Target, the ribonuclease E inhibitor RraB from *Chitinophaga* (possibly one domain of it): MTEKEVLIKKVVNEQLENIDGIISILGKKGKTEGSELLLLFYFFSSEENKLKVLENRLLNLGFTEEDLYEDEGDFSLDIEYETRFSKKSIVDIITTVSTLCVELDVEFDGWEAEV
Starting binder, a nanobody of 125 residues: QVQLVESGGGSVQAGGSLRLSCAASGQPIKLRVYGWFRQAPGKEREGVAALWLNYGEEYYADSVKGRFTVSLDNAKNTVYLQMNSLKPEDTALYYCAAVRHGFNILSVDTRRTYWGQGTQVTVSA

A model of the two together, with the target as the first chain:
């Protein structure tokens, strides 16, 4: 495995650590397989241009409702992705996002599903 | 900017109770998890409890389950840690933290975390 592949797996593992627990919570909140699901994603960097590149890449992949702003000397990007609820769908998009963050040297702050 | 101010620490006998408060201010606040951490002298900082606001889920370290309860007062933007049945080993400096994502409550990246100054809890035998 290359150095980047190792780092991507690390980021993916971190972002998916509680995935089964989150899926259980979503079920309790009335989300079922195939329901519409809105995923919220959070990123930061000390370099605004890295976030602008990430933003453009995500918009081209169908992400929406981007908000890029300055916070305490860093820059943050908040953005949304609509999908159909399935574990596979969530894992696939988290993997895609994690890969982009490593490629662009952007911190993947976190994600959540809107309930 | 986000500011966290802890209060409620102090000294108590074993078996006693304390309630810690963490008042949050600053806007915008796009915070998803409020957490409590502690650090005893000569030990590494450890996660104690967390509240994930979007999901309404509570998380606890094994060492405090059944004794500590985390809660939120939305009207005051204040997170509480109710600590019951306190033991001498609970003696530590307690920190409030807020994070955008709590994918691992016991391993917090400082660049993504907003911290309070800490409040001392001392439990006498």
């Amino acid at each position: 495995m290359t150095e980047k592949e190792v780092l991507i797996k690390k980021v993916v593992n971190e972002q998916l650590e509680n995935i089964d627990g989150i899926i259980s919570i979503l079920g309790k909140k009335g989300k079922t397989e195939g329901s519409e699901l809105l995923l919220l994603f959070y990123f930061f960097s000390s370099e605004e241009n890295k976030l602008k590149v990430l933003e453009n890449r995500l918009l081209n992949l169908g992400f929406t409702e981007e908000d890029l702003y300055e916070d305490e000397g860093d820059f943050s990007l908040d953005i949304e992705y609509e999908t159909r609820f399935s574990k596979k769908s969530i894992v696939d998009i988290i993997t895609t996002v994690s890969t982009l963050c490593v490629e662009l040297d952007v911190e993947f702050d976190g994600w959540e599903a809107e309930v | 900017q986000v500011q966290l101010v802890e209060s409620g620490g102090g000294s108590v006998q074993a078996g006693g109770s304390l309630r810690l408060s963490c008042a949050a201010s600053g806007q915008p606040i796009k915070l998803r998890v409020y957490g409590w951490f502690r650090q005893a002298p000569g030990k590494e900082r450890e996660g104690v409890a967390a509240l994930w606001l979007n999901y309404g889920e509570e998380y606890y370290a094994d060492s405090v389950k059944g004794r500590f309860t985390v809660s939120l007062d939305n009207a005051k933007n204040t997170v509480y840690l109710q600590m019951n049945s306190l033991k001498p080993e609970d003696t530590a400096l307690y920190y409030c933290a807020a994070v955008r994502h709590g994918f691992n409550i016991l391993s917090v990246d400082t660049r993504r975390t907003y911290w309070g100054q800490g409040t001392q809890v001392t439990v006498s035998a």

Residues were numbered sequentially along each chain. The starting nanobody covered a patch formed by a target helix (Ile22, Ile25), neighbouring strands and the C-terminal loop. Much of this patch was acidic. The binder's Arg32 paired with the target's Glu112, its Arg100 with Asp78 and Asp109, and its Arg111 with Glu107. Binder residues Asn54 and Tyr55 held the C-terminal stretch around Glu112 and Ala113, while Tyr114 reached Asp71.

The complexes were predicted, not measured, and every effect reported here rests on how a structure prediction model scored the interface. Each trial was compared with the current lead, the best design up to that point.

## Trial 1: positions 55 and 114

The substitutions were tyrosine 55 to histidine and tyrosine 114 to arginine. Swapping them in was predicted to leave a weaker binder of the target, and the starting design remained the current lead. Tyr55 had packed on the target's Ile25, Glu112 and Val115 and hydrogen-bonded to the backbone of Ala113; Tyr114 had bonded to Asp71 and packed on Glu72. The variant's pose was too uncertain to show what replaced these contacts. Histidine's smaller ring may have filled the Tyr55 site less well, but the two changes were not separated.

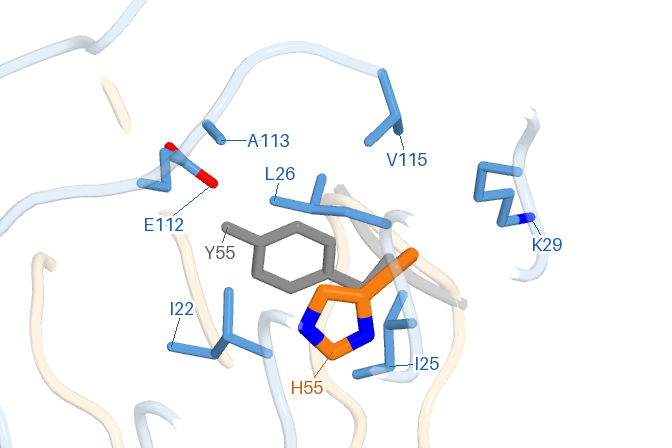
Tyrosine 55 to histidine, laid onto the earlier design's pose, with the old side chain gray, the new one orange and target residues including Ile25, Glu112, Ala113 and Val115 blue. Only one of the repeated predictions is pictured each time, with dashes for its possible hydrogen bonds; a bond that most other predictions lack is treated as absent in the text.

## Trial 2: positions 32, 54, 111 and 112

Four substitutions were made: arginine 32 to glycine, asparagine 54 to serine, arginine 111 to tyrosine and arginine 112 to glutamate. The predicted verdict was strongly reduced binding, so the current lead stood. Arg32 had paired with the target's Glu112, Asn54 had bonded to Glu112 and the backbone of Ala113, Arg111 had paired with Glu107, and Arg112 had packed on Phe44 and Asp109. No new contacts could be read with confidence. A likely factor was charge: three arginines were lost from an acidic site, and one became an acid.

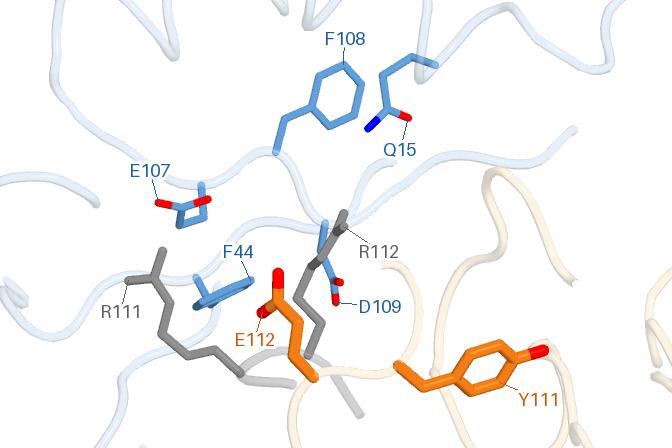
Arginine 111 to tyrosine and arginine 112 to glutamate, laid onto the earlier design's pose, near the target's Phe44, Glu107 and Asp109.

## Trial 3: positions 100 and 109

Arginine 100 was changed to asparagine and aspartate 109 to lysine. Once these were introduced, the interaction was expected to weaken, and the current lead was kept. Arg100 had formed salt bridges with the target's Asp78 and Asp109 and hydrogen bonds to Tyr69 and Ser76. The binder's own Asp109 had no steady target contact. Asparagine is shorter and uncharged, so it could not have replaced those salt bridges, which probably mattered. The variant's interface was not resolved reliably, and the contribution of lysine 109 remained unknown.

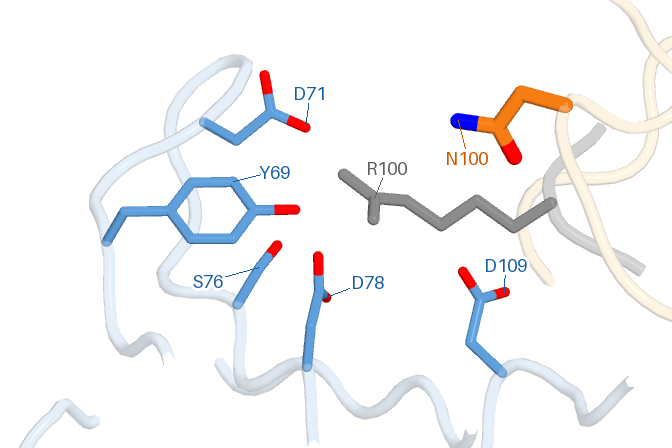
Arginine 100 to asparagine beside the target's Tyr69, Asp71, Ser76, Asp78 and Asp109.

## Trial 4: positions 54 and 55

This trial combined asparagine 54 to arginine with tyrosine 55 to phenylalanine. In terms of binding the target, the pair presumably made the binder far inferior to the current lead, which was retained. Both original side chains had bonded to the backbone of the target's Ala113, and both had packed on Glu112. Phenylalanine keeps the aromatic ring but lacks the hydroxyl, so it could not hydrogen-bond through its side chain. That loss may have contributed, as may the bulk of arginine 54; the uncertain pose did not settle the matter.

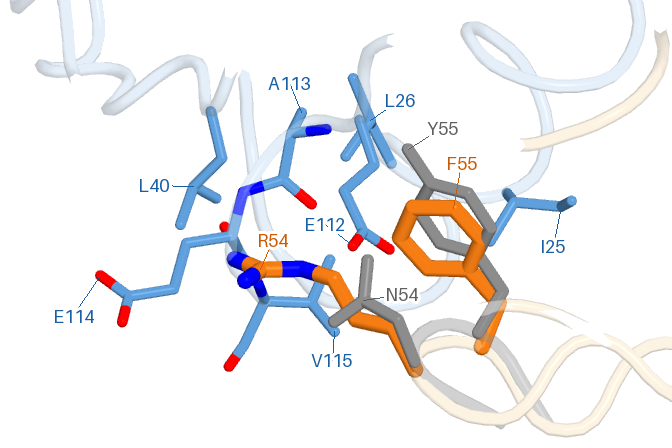
Asparagine 54 to arginine and tyrosine 55 to phenylalanine, laid onto the earlier design's pose, near the target's Ile25, Glu112, Ala113 and Val115.

## Trial 5: positions 29 and 52

The substitutions were isoleucine 29 to valine and tryptophan 52 to serine. The double variant was thought to be better able to bind the target, and it became the current lead. Residue 29 touched nothing steadily before or after. Trp52 had packed on the target's Ile22, a contact that serine gave up. Phe103 took it over, packing on Ile22 and Asn18 while leaving Glu14, and the backbone of Gly102 gained a hydrogen bond to Glu112. Removing the bulky tryptophan possibly made room for this rearrangement.

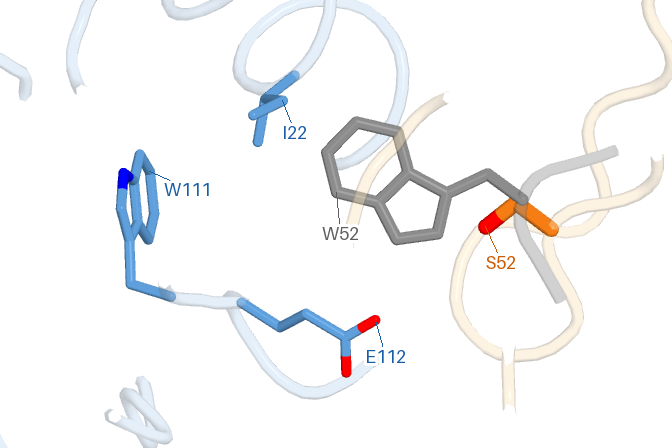
Tryptophan 52 to serine near the target's Ile22, Trp111 and Glu112.

## Trial 6: positions 108 and 110

Valine 108 was changed to threonine and threonine 110 to alanine. Swapping in both was predicted to leave a stronger binder of the target, and the variant became the current lead. Val108 had made no steady contact, and Thr110 had only grazed the target's Phe44 and Asp109; neither replacement touched the target. The visible change was in their neighbour Arg111, which packed on Phe44, paired with Asp74 and bonded to Ser76. Arg112 gave up Phe44, and Phe103 gave up Asn18. The new salt bridge plausibly helped, though the contacts do not show which substitution brought it about.

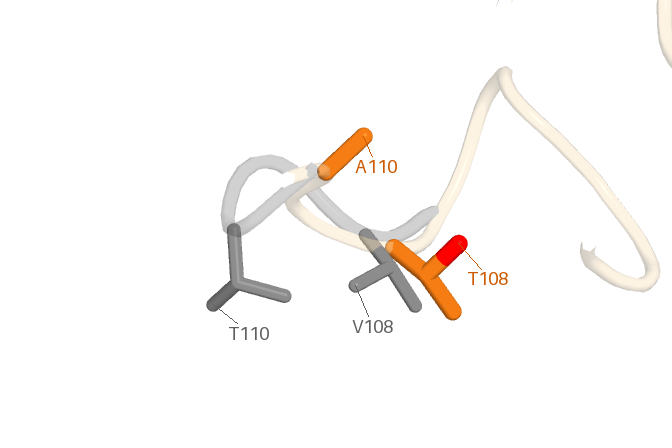
Valine 108 to threonine and threonine 110 to alanine, with the old binder laid onto the new pose and no target residue close enough to be drawn.

## Trial 7: positions 58 and 106

The pair was glutamate 58 to alanine and leucine 106 to glycine. The predicted verdict was reduced binding, leaving the current lead in place. Neither position touched the target before or after, so any effect was indirect. Arg111 lost its salt bridge with the target's Asp74, Tyr55 no longer packed on Glu112, and Arg100 no longer packed on Tyr42. Arg112 regained Phe44. Glycine is the most flexible residue and may have loosened the CDR3 loop, but the two substitutions were not tested apart.

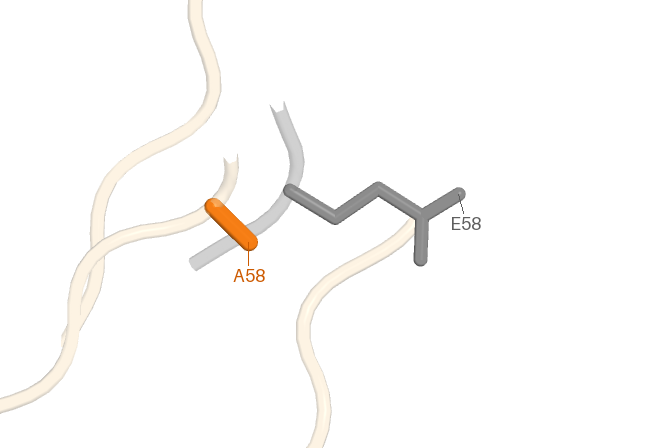
Glutamate 58 to alanine, with no target residue close enough to be drawn.

## Trial 8: positions 106 and 113

Leucine 106 to glycine was tried again, now with threonine 113 to isoleucine. Once both were introduced, the interaction was expected to weaken greatly, and the current lead did not change. Neither residue contacted the target in either design. Arg112 gained contacts with Phe44 and Ser76, and Tyr114 packed on Glu72, while Arg111 lost Ser76 and Asp109 and Tyr55 lost Ile22. This near-even exchange does not explain so large a predicted loss.

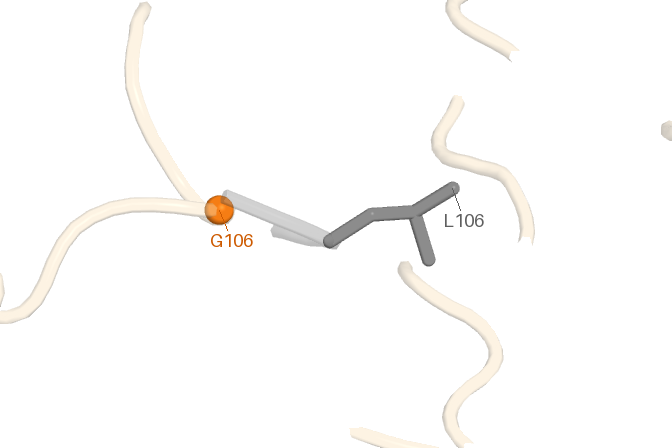
Leucine 106 to glycine, with no target residue close enough to be drawn.

## Trial 9: positions 54 and 55

Here asparagine 54 became phenylalanine and tyrosine 55 became asparagine. In terms of binding the target, the variant was presumably far inferior to the current lead, which was carried forward. Asn54 had bonded to the backbone of the target's Ala113 and Val115; Tyr55 had packed on Ile22, Ile25, Glu112 and Val115. The substitutions put an aromatic where a polar side chain had been, and the reverse next door. That mismatch is a reasonable explanation, although the replacements could not be placed reliably.

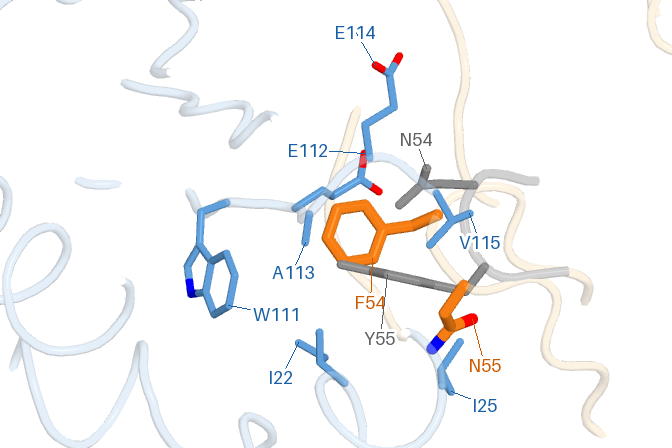
Asparagine 54 to phenylalanine and tyrosine 55 to asparagine, laid onto the earlier design's pose, near the target's Ile22, Ile25, Glu112, Ala113 and Val115.

## Trial 10: positions 32 and 55

The substitutions were arginine 32 to phenylalanine and tyrosine 55 to arginine. The variant was thought to be far less able to bind the target, and the current lead held. Arg32 had formed a salt bridge with the target's Glu112, which an uncharged phenylalanine cannot do. Tyr55 had packed against Ile22 and Ile25, where arginine offers no aromatic ring. Either loss could have weakened the interface, but the model's pose was too doubtful to weigh them.

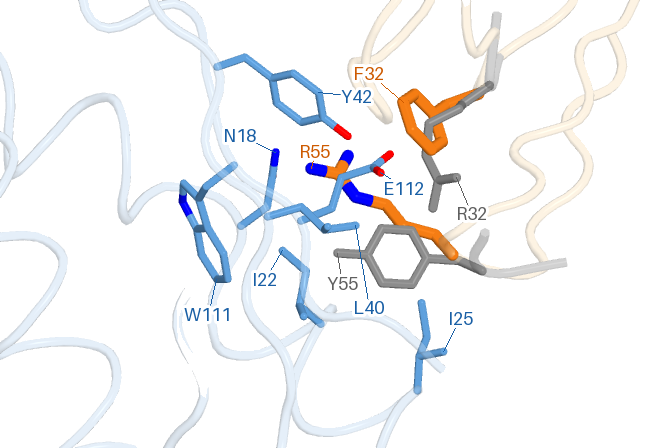
Arginine 32 to phenylalanine and tyrosine 55 to arginine, laid onto the earlier design's pose, near the target's Ile22, Ile25, Tyr42 and Glu112.

## Trial 11: positions 53, 99, 110 and 113

Four substitutions were combined: leucine 53 to isoleucine, valine 99 to alanine, alanine 110 to tyrosine and threonine 113 to isoleucine. Swapping them in was predicted to leave a stronger binder of the target, and the variant became the current lead. None of the four positions steadily touched the target before or after. Elsewhere, Val29 packed on Tyr69 and Asp71, and Arg32 gained a hydrogen bond to Tyr42 but no longer packed on Glu112. Tyr55 lost Ile22, and Arg111 lost Ser76. The benefit was presumably indirect and cannot be assigned to any one change.

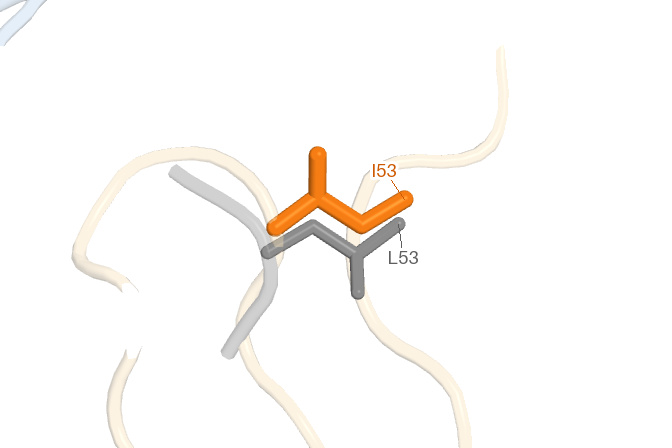
Leucine 53 to isoleucine, with no target residue close enough to be drawn.

## Trial 12: positions 55 and 114

Tyrosines 55 and 114 were both changed to phenylalanine. The predicted verdict was strongly reduced binding, so the current lead stayed. Tyr55 had bonded to the backbone of the target's Ala113, and Tyr114 to Asp71. Phenylalanine preserves each ring but removes each hydroxyl, which suggests that the polar part of these tyrosines mattered as well as their bulk. The new contacts were not predicted confidently.

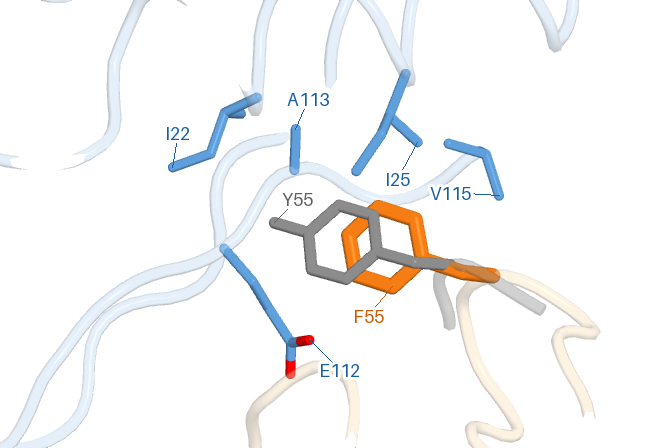
Tyrosine 55 to phenylalanine near the target's Ile22, Ile25, Glu112, Ala113 and Val115.

## Trial 13: positions 57 and 114

Glutamate 57 was changed to aspartate and tyrosine 114 to aspartate. Once these were introduced, the interaction was expected to weaken greatly, and the current lead was kept. Residue 57 still packed on the target's Ile25. At 114, the bond to Asp71 gave way to an acid lying close to Glu72, and like charges repel. The whole pose shifted: Pro28 and Val29 left Tyr69, while Arg111 gained a salt bridge with Asp109. Repulsion at 114 was a likely contributor.

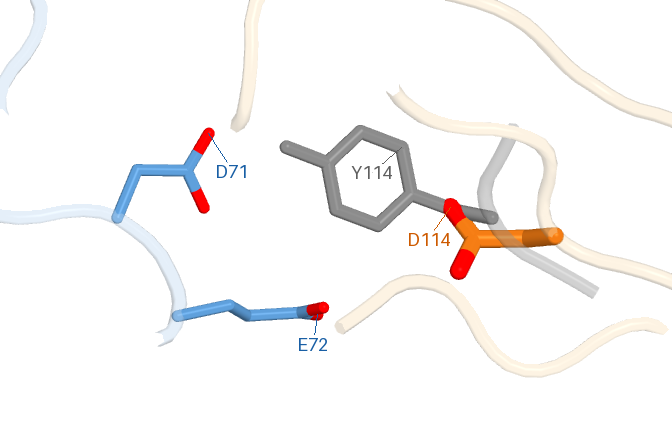
Tyrosine 114 to aspartate beside the target's Asp71 and Glu72.

## Trial 14: positions 28 and 114

This trial paired proline 28 to threonine with tyrosine 114 to phenylalanine. In terms of binding the target, the variant was presumably inferior to the current lead, which remained in use. Pro28's packing on the target's Tyr69 dwindled to a marginal contact, and Phe114, without a hydroxyl, lost the bond to Asp71. Val29 also left Tyr69, and Arg100 lost its bond to the backbone of Phe43. His101 gained one to the backbone of Asp109, evidently too little to compensate.

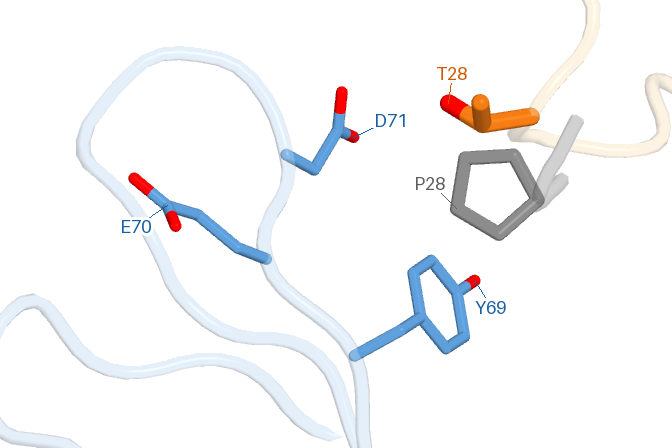
Proline 28 to threonine near the target's Tyr69, Glu70 and Asp71.

## Trial 15: positions 32 and 110

The substitutions were arginine 32 to glycine and tyrosine 110 to asparagine. The variant was thought to be less able to bind the target, and the current lead was unchanged. Glycine has no side chain with which to replace Arg32's salt bridge to the target's Glu112 or its bond to Tyr42, a probable reason for the loss. Residue 110 touched nothing steadily in either form. Arg100 also lost bonds to the backbone of Phe43 and Leu77, while Tyr55 regained Ile22.

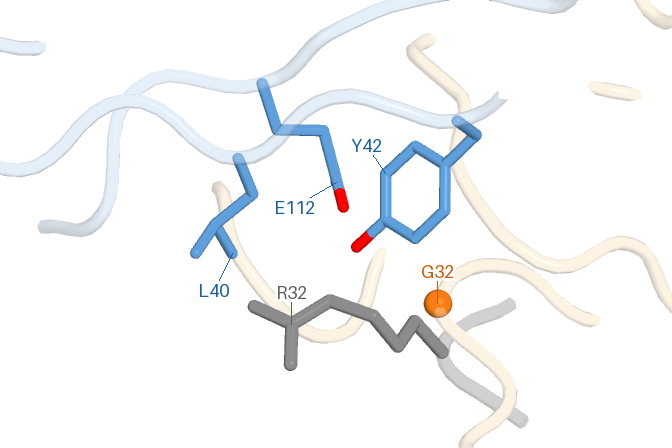
Arginine 32 to glycine near the target's Leu40, Tyr42 and Glu112.

## Trial 16: positions 55 and 112

Tyrosine 55 to histidine returned, this time with arginine 112 to glutamine. Swapping in the pair was predicted to leave a much weaker binder of the target, and the current lead was retained. Histidine bonded to Glu112, and the backbone at 55 bonded to Lys29, but the tyrosine's packing and its bond to Ala113 were gone. Arg112 had formed salt bridges with Asp71, Glu72 and Asp74; the neutral glutamine only skimmed the first two. Lost charge pairing was a probable cause, alongside the change at 55.

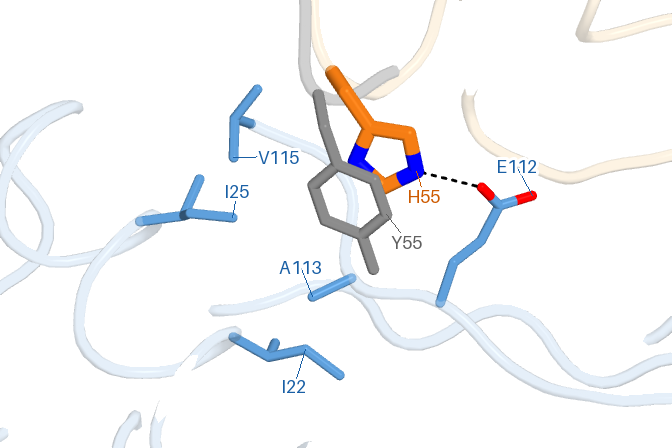
Tyrosine 55 to histidine near the target's Ile22, Ile25, Glu112, Ala113 and Val115.

## Trial 17: positions 54, 101, 111 and 112

The substitutions were asparagine 54 to lysine, histidine 101 to tyrosine, arginine 111 to asparagine and arginine 112 to lysine. The predicted verdict was strongly reduced binding, and the current lead stood. Asn54 had bonded to the backbone of the target's Ala113 and Val115, His101 to Asp109, and Arg111 had paired with Asp74. Asparagine 111 could not keep that salt bridge, a plausible part of the loss. Lysine 112 kept its positive charge, but the uncertain pose left its effect, and that of the other changes, unresolved.

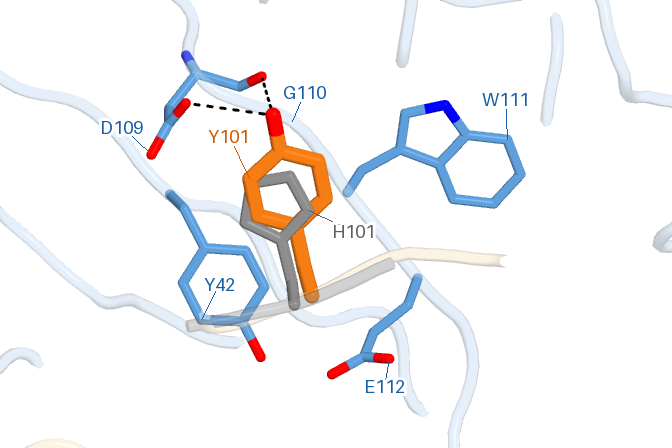
Histidine 101 to tyrosine near the target's Tyr42, Asp109, Gly110, Trp111 and Glu112.

## The final design and what the target wants

The best design was the one from trial 11, predicted to bind far better than the start, with moderate confidence in its interface: QVQLVESGGGSVQAGGSLRLSCAASGQPVKLRVYGWFRQAPGKEREGVAALSINYGEEYYADSVKGRFTVSLDNAKNTVYLQMNSLKPEDTALYYCAAARHGFNILSTDYRRIYWGQGTQVTVSA

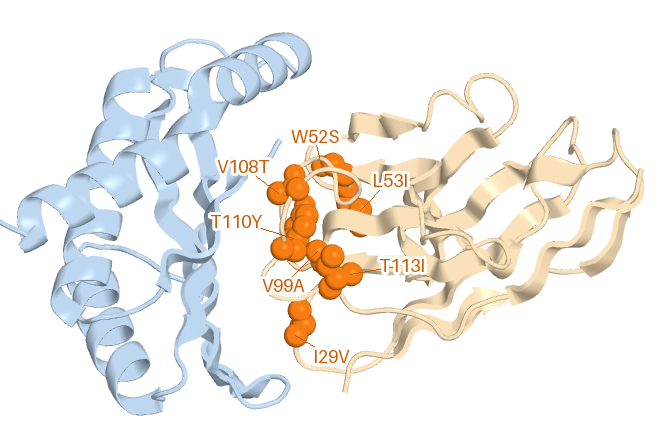
The whole final complex, with the target pale blue, the binder pale orange and the side chains that differ from the start shown as orange spheres.

The predictions favored a binder that answers this target's acidic surface with well-placed arginines. Arg32 faced the target's Glu112, Arg100 faced Asp78 and Asp109, Arg111 faced Asp74, and Arg112 faced Asp71, Glu72 and Asp74. Every variant that replaced one of them was predicted to be worse, though always alongside another substitution. Positive charge was no universal remedy: arginine at 55 or 114, and arginine or lysine at 54, all appeared in weaker variants.

Position 55 favored tyrosine, which combined packing near Ile25 with a bond to the backbone of Ala113; histidine, phenylalanine, asparagine and arginine all accompanied losses. Position 54 favored the small, polar asparagine, and 114 favored tyrosine, with an acid there best avoided. Phe103 supplied greasy contact with the helix at Ile22 and Ile25.

Positions that do not touch the target deserved attention too. Two of the improvements came from sets of substitutions without steady contacts of their own, and glycine at 106 appeared only in weaker variants. Because substitutions were always tested together, these remain preferences to examine one at a time, not established rules.